Target, the exodeoxyribonuclease 7 small subunit from Actinomycetes (possibly a single domain of it): MPTTRSTHERTPHVSEKPSYEQARDQLVEVVRTLEQGGIGLAESLALWEKGEELANICQAALDDAKQRLDKAMEQD

Starting binder, a nanobody: QVQLVESGGGLVQPGGSLRLSCAASGFTLSDYSMGWFRQDPGKEREFVAALGRFGGIAAYADSVKGRFTISRDNAKNTLYLQMNNPKPEDTAVYYCARRSPGSYSGLPGGADYWGQGTQVTVSS

In silico complex, binder last:
């Protein structure tokens, strides 16, 4: 009973960015740390950069959802 | 010739209010994350507030939260810091800063332009 699994042996890979929820949760933690203070200027600037990277990820997910909604509403 | 020019500093009574402005030229302010930092003599600049590029996310140092508000006017290409109920501990030189655009390259960004600063003095 020969069986081949070649078509299903390799799971397609999708390069994974953090999910919206993961990026949001990380962003909240980064912002909290920046806001607490008691860190040097270099650390504040690094946290600012990381926060902006995470915010860009969140914003991209929100823009994509909005564009899908807008297209759906135009087709009415 | 990116420029950031702060204004609006001066002497203010505790419990009063003051609005700082940062006029930007050479770039569109809404394309960048912008921030306010402040500096006491002999210390490093410390974080006060930041406004995200997309305009919906603002961060505030715990020491100013609930009293200071960061905002921008895109038509005037100007960033603001509204300082309500200032305390003597808020006395400092306040700097406007633009975040470096290099974050997606994996290199640390930081602020690539700073204004010359505006002095705020809160009387005791």
């Amino acid at each position: 009973m020969p069986t081949t699994r070649s078509t299903h042996e390799r799971t397609p890979h999708v390069s994974e960015k953090p999910s919206y929820e993961q990026a949001r949760d990380q962003l909240v933690e980064v912002v909290r740390t920046l806001e607490q203070g008691g860190i040097g200027l270099a650390e504040s600037l690094a946290l600012w950069e990381k926060g902006e990277e995470l915010a860009n990820i969140c914003q991209a997910a929100l823009d994509d959802a909005k564009q899908r909604l807008d297209k759906a509403m135009e087709q009415d | 010739q990116v420029q950031l020019v702060e204004s609006g500093g001066g002497l203010v009574q505790p419990g009063g209010s003051l609005r700082l402005s940062c006029a930007a030229s050479g770039f569109t302010l809404s394309d960048y994350s912008m921030g306010w930092f402040r500096q006491d003599p002999g210390k490093e600049r410390e974080f006060v507030a930041a406004l995200g590029r997309f305009g919906g996310i603002a961060a505030y140092a715990d020491s100013v939260k609930g009293r200071f508000t960061i905002s921008r006017d895109n038509a005037k290409n100007t960033l603001y810091l509204q300082m309500n109920n200032p305390k003597p501990e808020d006395t400092a030189v306040y700097y406007c800063a633009r975040r470096s655009p290099g974050s997606y390259s994996g290199l640390p960004g930081g602020a690539d332009y700073w204004g010359q600063g505006t002095q705020v003095t809160v009387s005791s």

The site was an almost entirely helical surface, where the target's Leu34, Leu41, Leu45 and Trp48 offered hydrophobic contact and its Glu35, Glu49 and Glu52 offered negative charge. The starting nanobody met the leucines and Glu35 mainly with framework residues, while its CDR loops gathered around Trp48 and reached as far as Gln59. Residues are numbered sequentially along each chain, without an antibody numbering scheme.

However plausible they seem, the structures and binding effects described here were computed, and none was measured. Each variant was compared with the parent sequence, meaning the best design up to that point.

## Variant 1: position 57

The first mutation put leucine in place of Ile57, a CDR2 residue that grazed the target's Ala55. Predicted affinity was essentially unchanged, and the parent sequence was kept. Leucine brushed the target's Leu27 and Ala55, and the binder's Arg53 gained a salt bridge to Glu52. Neither isomer seemed to engage this hydrophobic patch firmly.

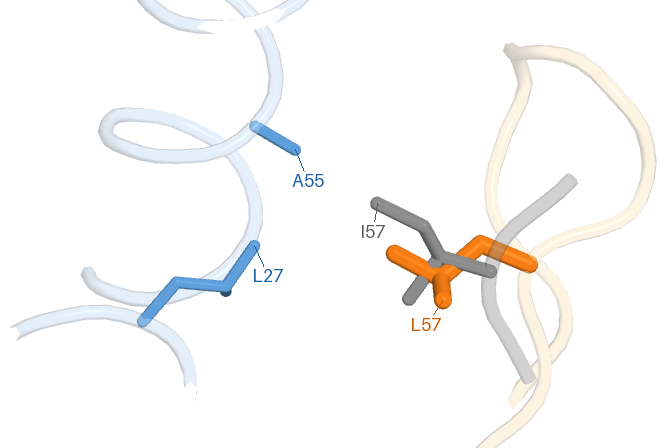
Leucine in place of Ile57 near target Leu27 and Ala55, with the old side chain gray, the new one orange and target residues blue, as in all close-ups. These views use one predicted model apiece and draw its polar contacts as dashes; the discussion ignores those that don't recur across predictions.

## Variant 2: position 50

Asparagine was introduced in place of Ala50, whose methyl group in CDR2 rested against the target's Trp48. The predicted effect was strongly negative, and the mutation was discarded. The complex could not be modelled reliably, but a larger, polar amide was probably a poor fit so close to the indole ring.

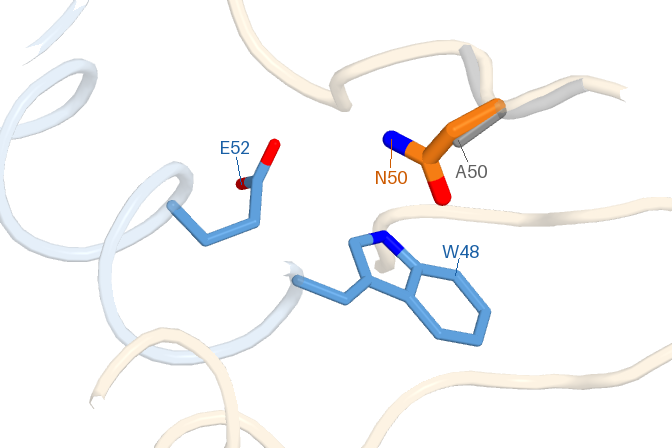
Asparagine in place of Ala50, overlaid on the earlier pose, with target Trp48 and Glu52.

## Variant 3: position 52

This variant had alanine in place of Gly52, which lay in CDR2 at the edge of contact with the target's Glu52. It ranked about level with the parent sequence and was not adopted. The added methyl group met the target's Trp48, but the pose also changed, and the contact brought no net benefit.

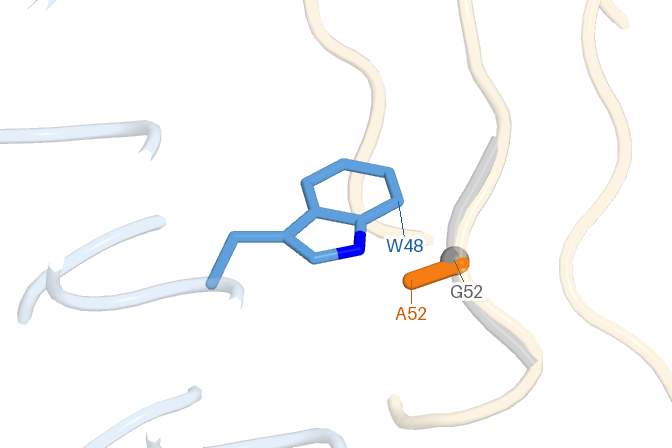
Alanine in place of Gly52 beside target Trp48, with the old binder overlaid on the new pose.

## Variant 4: position 103

In CDR3, alanine was tested in place of Ser103, which had no persistent contact with the target. Predicted affinity was higher, and the variant became the parent sequence. Alanine made no lasting contact either, so the interface did not explain the gain. An effect on loop conformation was one possibility.

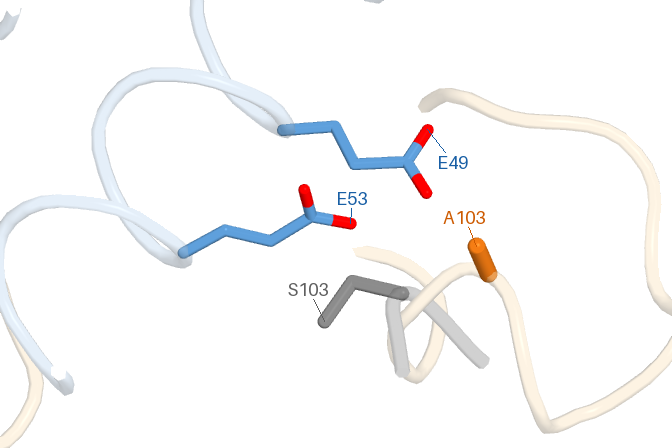
Alanine in place of Ser103, shown with target Glu49 and Glu53.

## Variant 5: positions 50, 54 and 99

This variant combined valine in place of Ala50, isoleucine in place of Phe54 and lysine in place of Arg99. Ala50 had rested on the target's Trp48, Phe54 in CDR2 on Asn56 and Gln59, and Arg99 in CDR3 on Trp48, Glu49 and Glu52. The modelled interface deteriorated, and the set was dropped.

In an altered pose, Val50 still met Trp48 and Ile54 lay against Ala55, Asn56 and Gln59, but Lys99 lost steady contact with the target. This variant alone could not show which mutation was responsible.

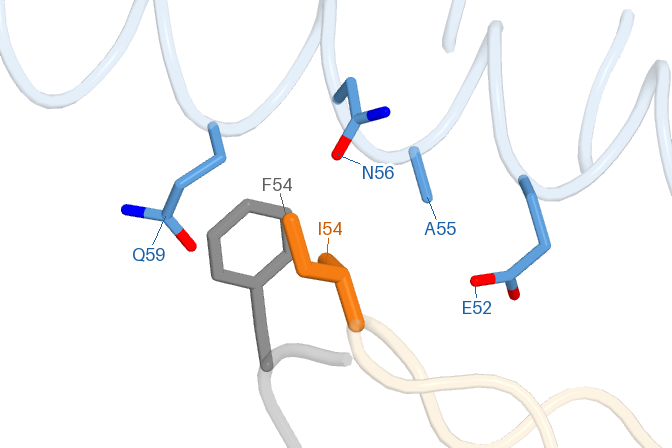
Isoleucine in place of Phe54, with target Glu52, Ala55, Asn56 and Gln59.

## Variant 6: position 99

Lysine in place of Arg99 was next tested alone, at the position facing the target's Trp48, Glu49 and Glu52. The predicted effect was neutral, leaving the parent sequence unchanged. Lysine kept those contacts and formed a salt bridge with Glu49, while the binder's Ser33 lost its hydrogen bond to Trp48 and its Trp114 lost contact with Leu45. Either long, positively charged side chain apparently suited this acidic spot.

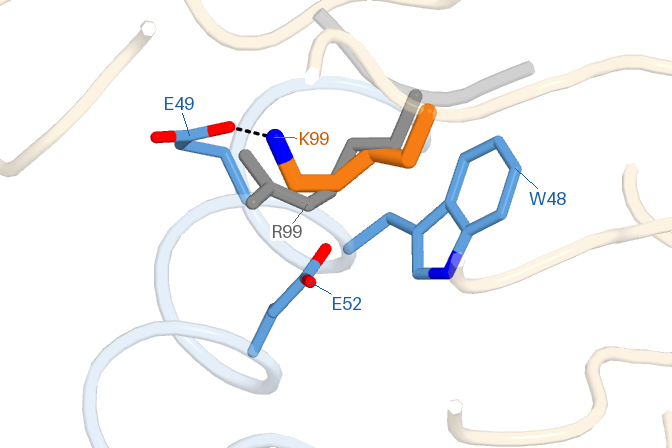
Lysine in place of Arg99, with target Trp48, Glu49 and Glu52.

## Variant 7: position 53

The binder received lysine in place of Arg53, a CDR2 residue hydrogen-bonded to the target's Asn56. The ranking hardly moved, and arginine stayed. Lysine only skimmed the target's Glu52 and Asn56, suggesting that the original hydrogen bond contributed little.

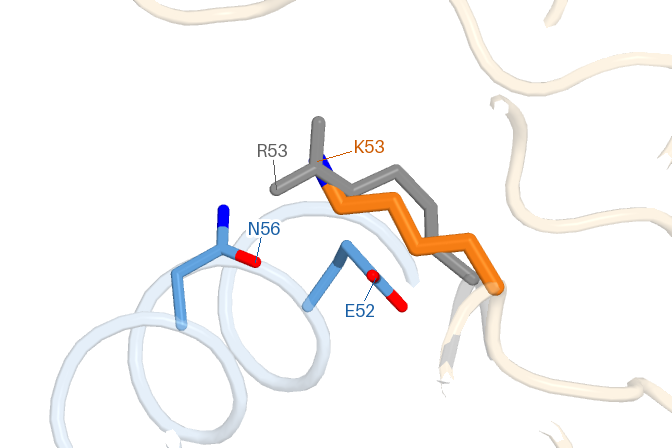
Lysine in place of Arg53, with target Glu52 and Asn56.

## Variant 8: position 54

Isoleucine in place of Phe54 was now examined alone, removing the ring that lay against the target's Asn56 and Gln59. Predicted affinity was lower, so phenylalanine was retained. Isoleucine held no consistent contact, perhaps because a shorter, branched side chain could not cover the helix surface as the flat ring did. This mutation may also have contributed to the decline in variant 5.

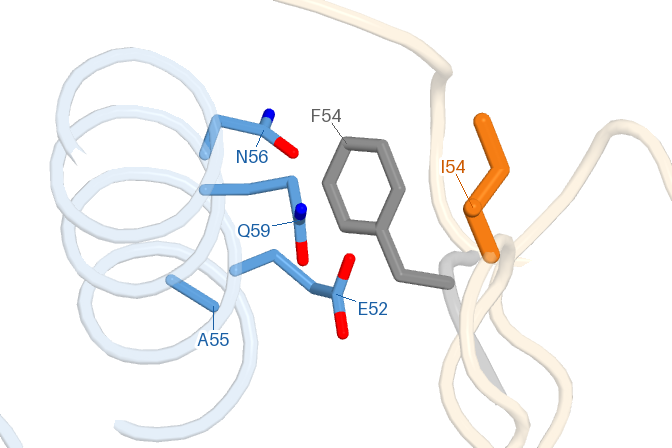
Isoleucine in place of Phe54 as a single mutation, with target Glu52, Ala55, Asn56 and Gln59.

## Variant 9: position 53

Glycine in place of Arg53 removed the side chain that hydrogen-bonded to the target's Asn56. The variant ranked better and became the parent sequence.

Gly53 formed a backbone-to-backbone hydrogen bond with the target's Glu52. The binder's Phe54 moved from Asn56 and Gln59 to Val31, Trp48 and Gly51, and its Ser33 lost the hydrogen bond to Trp48. Since lysine had changed little here, the benefit probably came from glycine's small size and flexibility, which could let CDR2 settle closer.

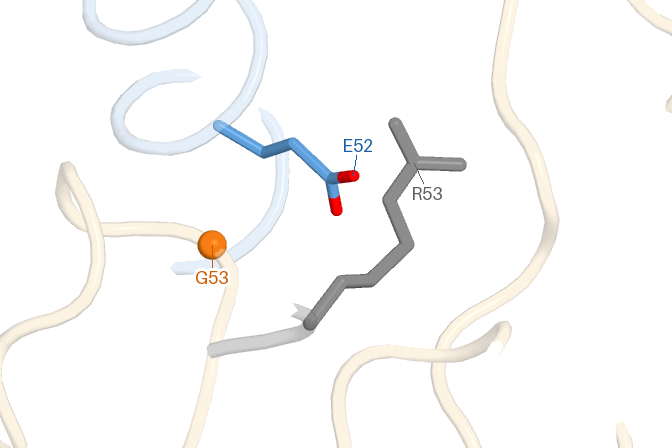
Glycine in place of Arg53 near target Glu52, with the old binder overlaid on the new pose.

## Variant 10: positions 52, 57 and 111

The mutations were methionine in place of Gly52, methionine in place of Ile57 and, in CDR3, glycine in place of Ala111. In the parent sequence, Gly52 grazed the target's Trp48, Ile57 had no stable contact, and Ala111 lightly touched Leu45 and Trp48. The modelled interface improved, and all three were carried forward.

Met52 lay against the target's Val31, Trp48 and Gly51, Met57 reached Leu27, and Gly111 made no sustained contact. The binder's Phe54 left Val31 and Trp48 and returned to Asn56 and Gln59, adding a backbone hydrogen bond to Asn56, while Gly53 lost its bond to Glu52. Long, flexible methionines plausibly covered the hydrophobic surface better, although no mutation could be credited individually.

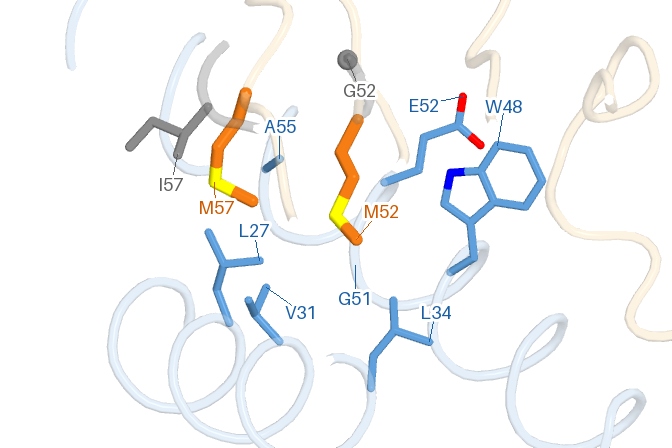
Methionines in place of Gly52 and Ile57, with target Leu27, Val31, Leu34, Trp48, Gly51, Glu52 and Ala55.

## Variant 11: position 34

In CDR1, valine was put in place of Met34, which made marginal contact with the target's Trp48. Predicted affinity stayed about the same, and the mutation was not kept. Valine was equally peripheral, consistent with a position that usually points into the nanobody core.

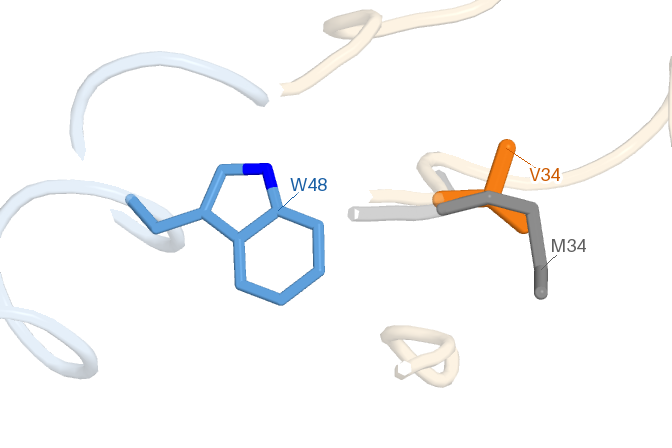
Valine in place of Met34, with target Trp48.

## Variant 12: position 99

This variant carried methionine in place of Arg99, which by now lay against the target's Trp48 and Glu49 and formed a salt bridge with the latter. It ranked far worse and was rejected. No dependable pose emerged. Methionine is long but uncharged, so the earlier tolerance of lysine pointed to loss of the positive charge as the likely cause.

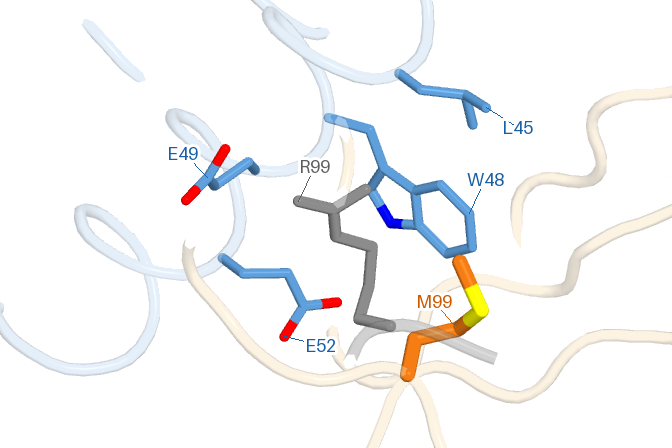
Methionine in place of Arg99, with target Leu45, Trp48, Glu49 and Glu52.

## Variant 13: position 102

Serine was tested in place of Gly102, a CDR3 residue without regular target contact. The predicted effect was negligible, and the parent sequence stood. Serine also stayed clear of the target, which presumably left its hydroxyl group nothing to add.

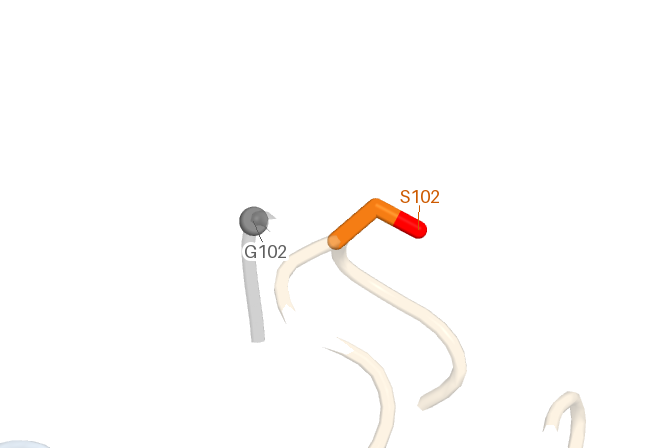
Serine in place of Gly102, with no target residue near enough to be drawn.

## Variant 14: positions 30, 56 and 106

Aspartate in place of Ser30 in CDR1 was combined with phenylalanine in place of Gly56 in CDR2 and leucine in place of Gly106 in CDR3. None of the original residues contacted the target consistently. Predicted affinity was much lower, and the set was discarded.

With no trustworthy pose, the cause remained unresolved. Bulky replacements for glycine may have distorted the loops, or the added negative charge may have been unfavorable near an acidic target.

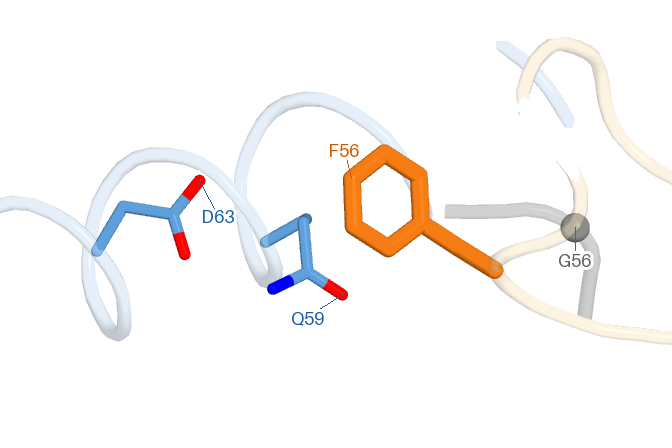
Phenylalanine in place of Gly56, overlaid on the earlier pose, with target Gln59 and Asp63.

## Variant 15: position 104

Phenylalanine in place of Tyr104 removed the hydroxyl group from a CDR3 residue that brushed the target's Glu49. The variant ranked alongside the parent sequence and was not taken further. The same faint contact persisted, so the hydroxyl group appeared dispensable.

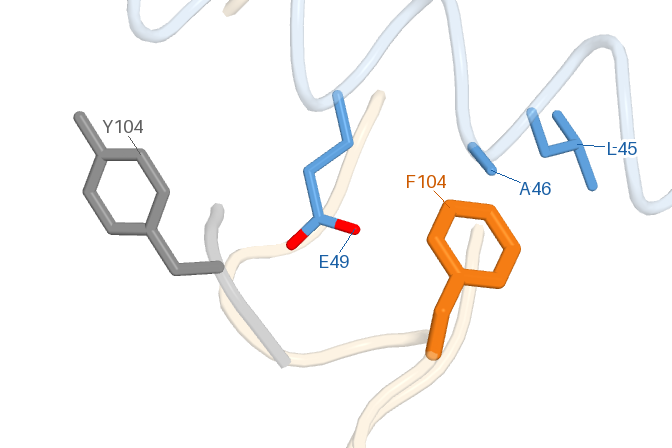
Phenylalanine in place of Tyr104, with target Leu45, Ala46 and Glu49 and the old binder overlaid on the new pose.

## Variant 16: position 34

Leucine was introduced in place of the binder's Met34, on the fringe of the target's Trp48. The modelled interface neither improved nor deteriorated appreciably, and methionine remained. Like valine, leucine only grazed Trp48, suggesting that these hydrophobic side chains were largely interchangeable here.

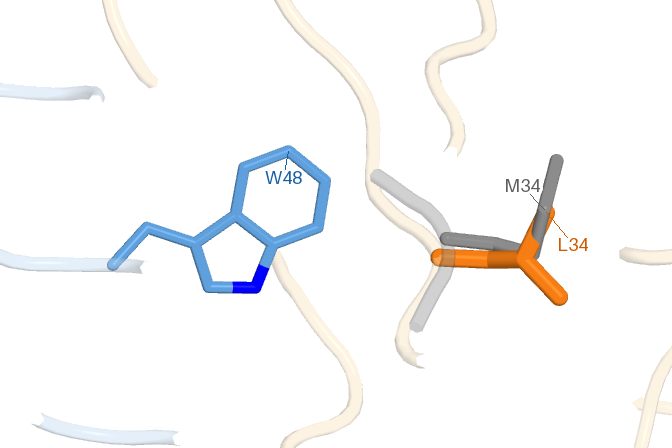
Leucine in place of Met34, with target Trp48.

## Variant 17: positions 53, 57 and 103

This variant had tryptophan in place of Gly53, isoleucine in place of Met57 and serine in place of Ala103, the last two restoring starting residues. Gly53 had skimmed the target's Glu52 and Asn56, Met57 had rested on Leu27, and Ala103 had no lasting contact. The predicted effect was strongly negative, and none was retained.

Trp53 still only skimmed Glu52 and Asn56, Ile57 lost Leu27, and Ser103 brushed Glu49. The binder's Met52 lost Val31 and Trp48, while its Phe54 gained Ala55 but lost the backbone bond to Asn56. The bulky tryptophan may have displaced CDR2, but the reversions could also have contributed.

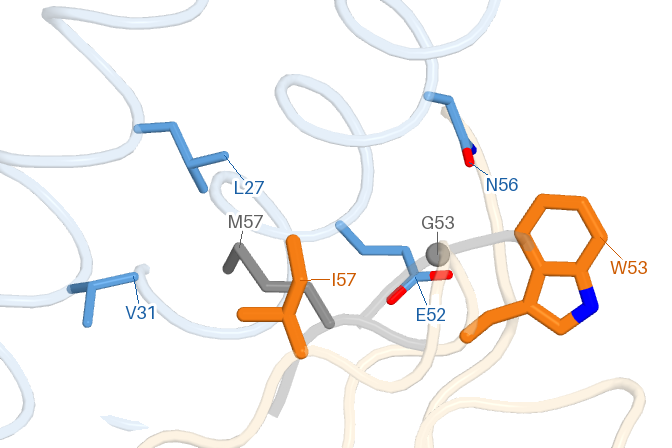
Tryptophan in place of Gly53 and isoleucine in place of Met57, with target Leu27, Val31, Glu52 and Asn56.

## Variant 18: position 108

Valine was put in place of Pro108, a CDR3 residue that did not steadily engage the target. Predicted affinity was comparable, and the parent sequence was kept. Valine likewise stayed out of the interface, and the loop seemed not to need proline's rigidity.

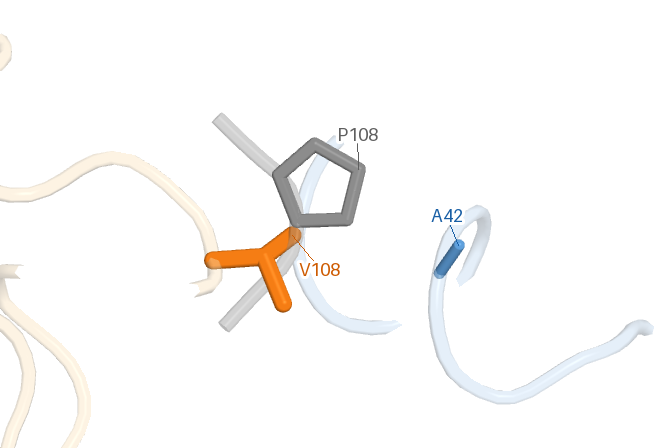
Valine in place of Pro108, with target Ala42.

## Variant 19: position 99

Leucine in place of Arg99 altered the residue that lay against the target's Trp48 and formed a salt bridge with Glu49. The variant ranked far worse and was dropped. As with methionine, the binder could not be placed with confidence, reinforcing the inference that hydrophobic bulk could not replace positive charge here.

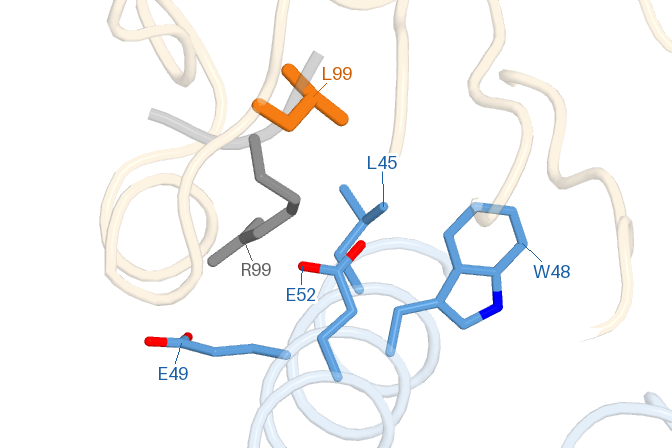
Leucine in place of Arg99, with target Leu45, Trp48, Glu49 and Glu52.

## The resulting design and the target's preferences

The best design overall was variant 10: QVQLVESGGGLVQPGGSLRLSCAASGFTLSDYSMGWFRQDPGKEREFVAALMGFGGMAAYADSVKGRFTISRDNAKNTLYLQMNNPKPEDTAVYYCARRSPGAYSGLPGGGDYWGQGTQVTVSS

It carried methionine in place of Gly52 and Ile57, glycine in place of Arg53 and Ala111, and alanine in place of Ser103. It ranked far better than the starting nanobody, and its interface was predicted with confidence.

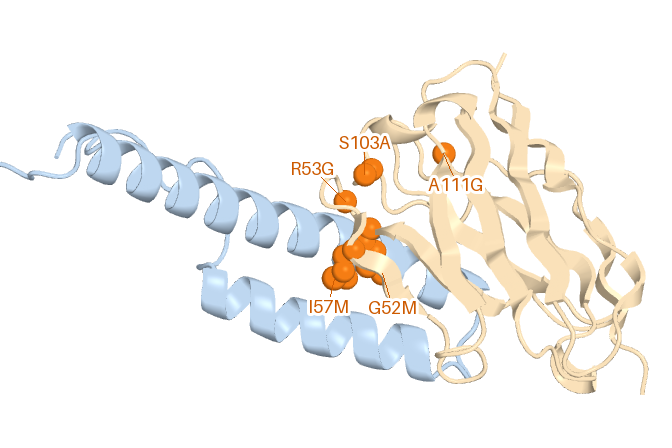
The final complex, with the target pale blue, the binder pale orange and side chains that differ from the start as orange spheres.

The predictions favored a binder that surrounded the target's Trp48, using Ser33, Phe37, Ala50, Met52, Ala97 and Arg99. The framework supplied a broad base that was never mutated, so its preferences went untested. The binder's Phe37, Phe47 and Trp114 covered the target's Leu34, Leu41 and Leu45, its Glu44 and Arg45 met Leu41, and its Tyr60, Asp62 and Lys65 made polar contacts with Glu35.

The clearest predicted need was a long, positively charged side chain at binder position 99, facing the target's Glu49. In CDR2, the models favored a small nonpolar residue at 50, glycine at 53 and an aromatic ring at 54 against Asn56 and Gln59. Methionines at 52 and 57 covered the target's Val31 and Leu27, though their benefit was seen only together with Gly111. Alanine was preferred to serine at 103 for no evident reason, while the mutations tried at 34, 102, 104 and 108 mattered little.

The predictions argued against uncharged hydrophobic residues at binder position 99, asparagine at 50 and isoleucine at 54. They also suggested caution with bulky replacements for the loop glycines at 53, 56 and 106, although these were tested only in combination with other mutations.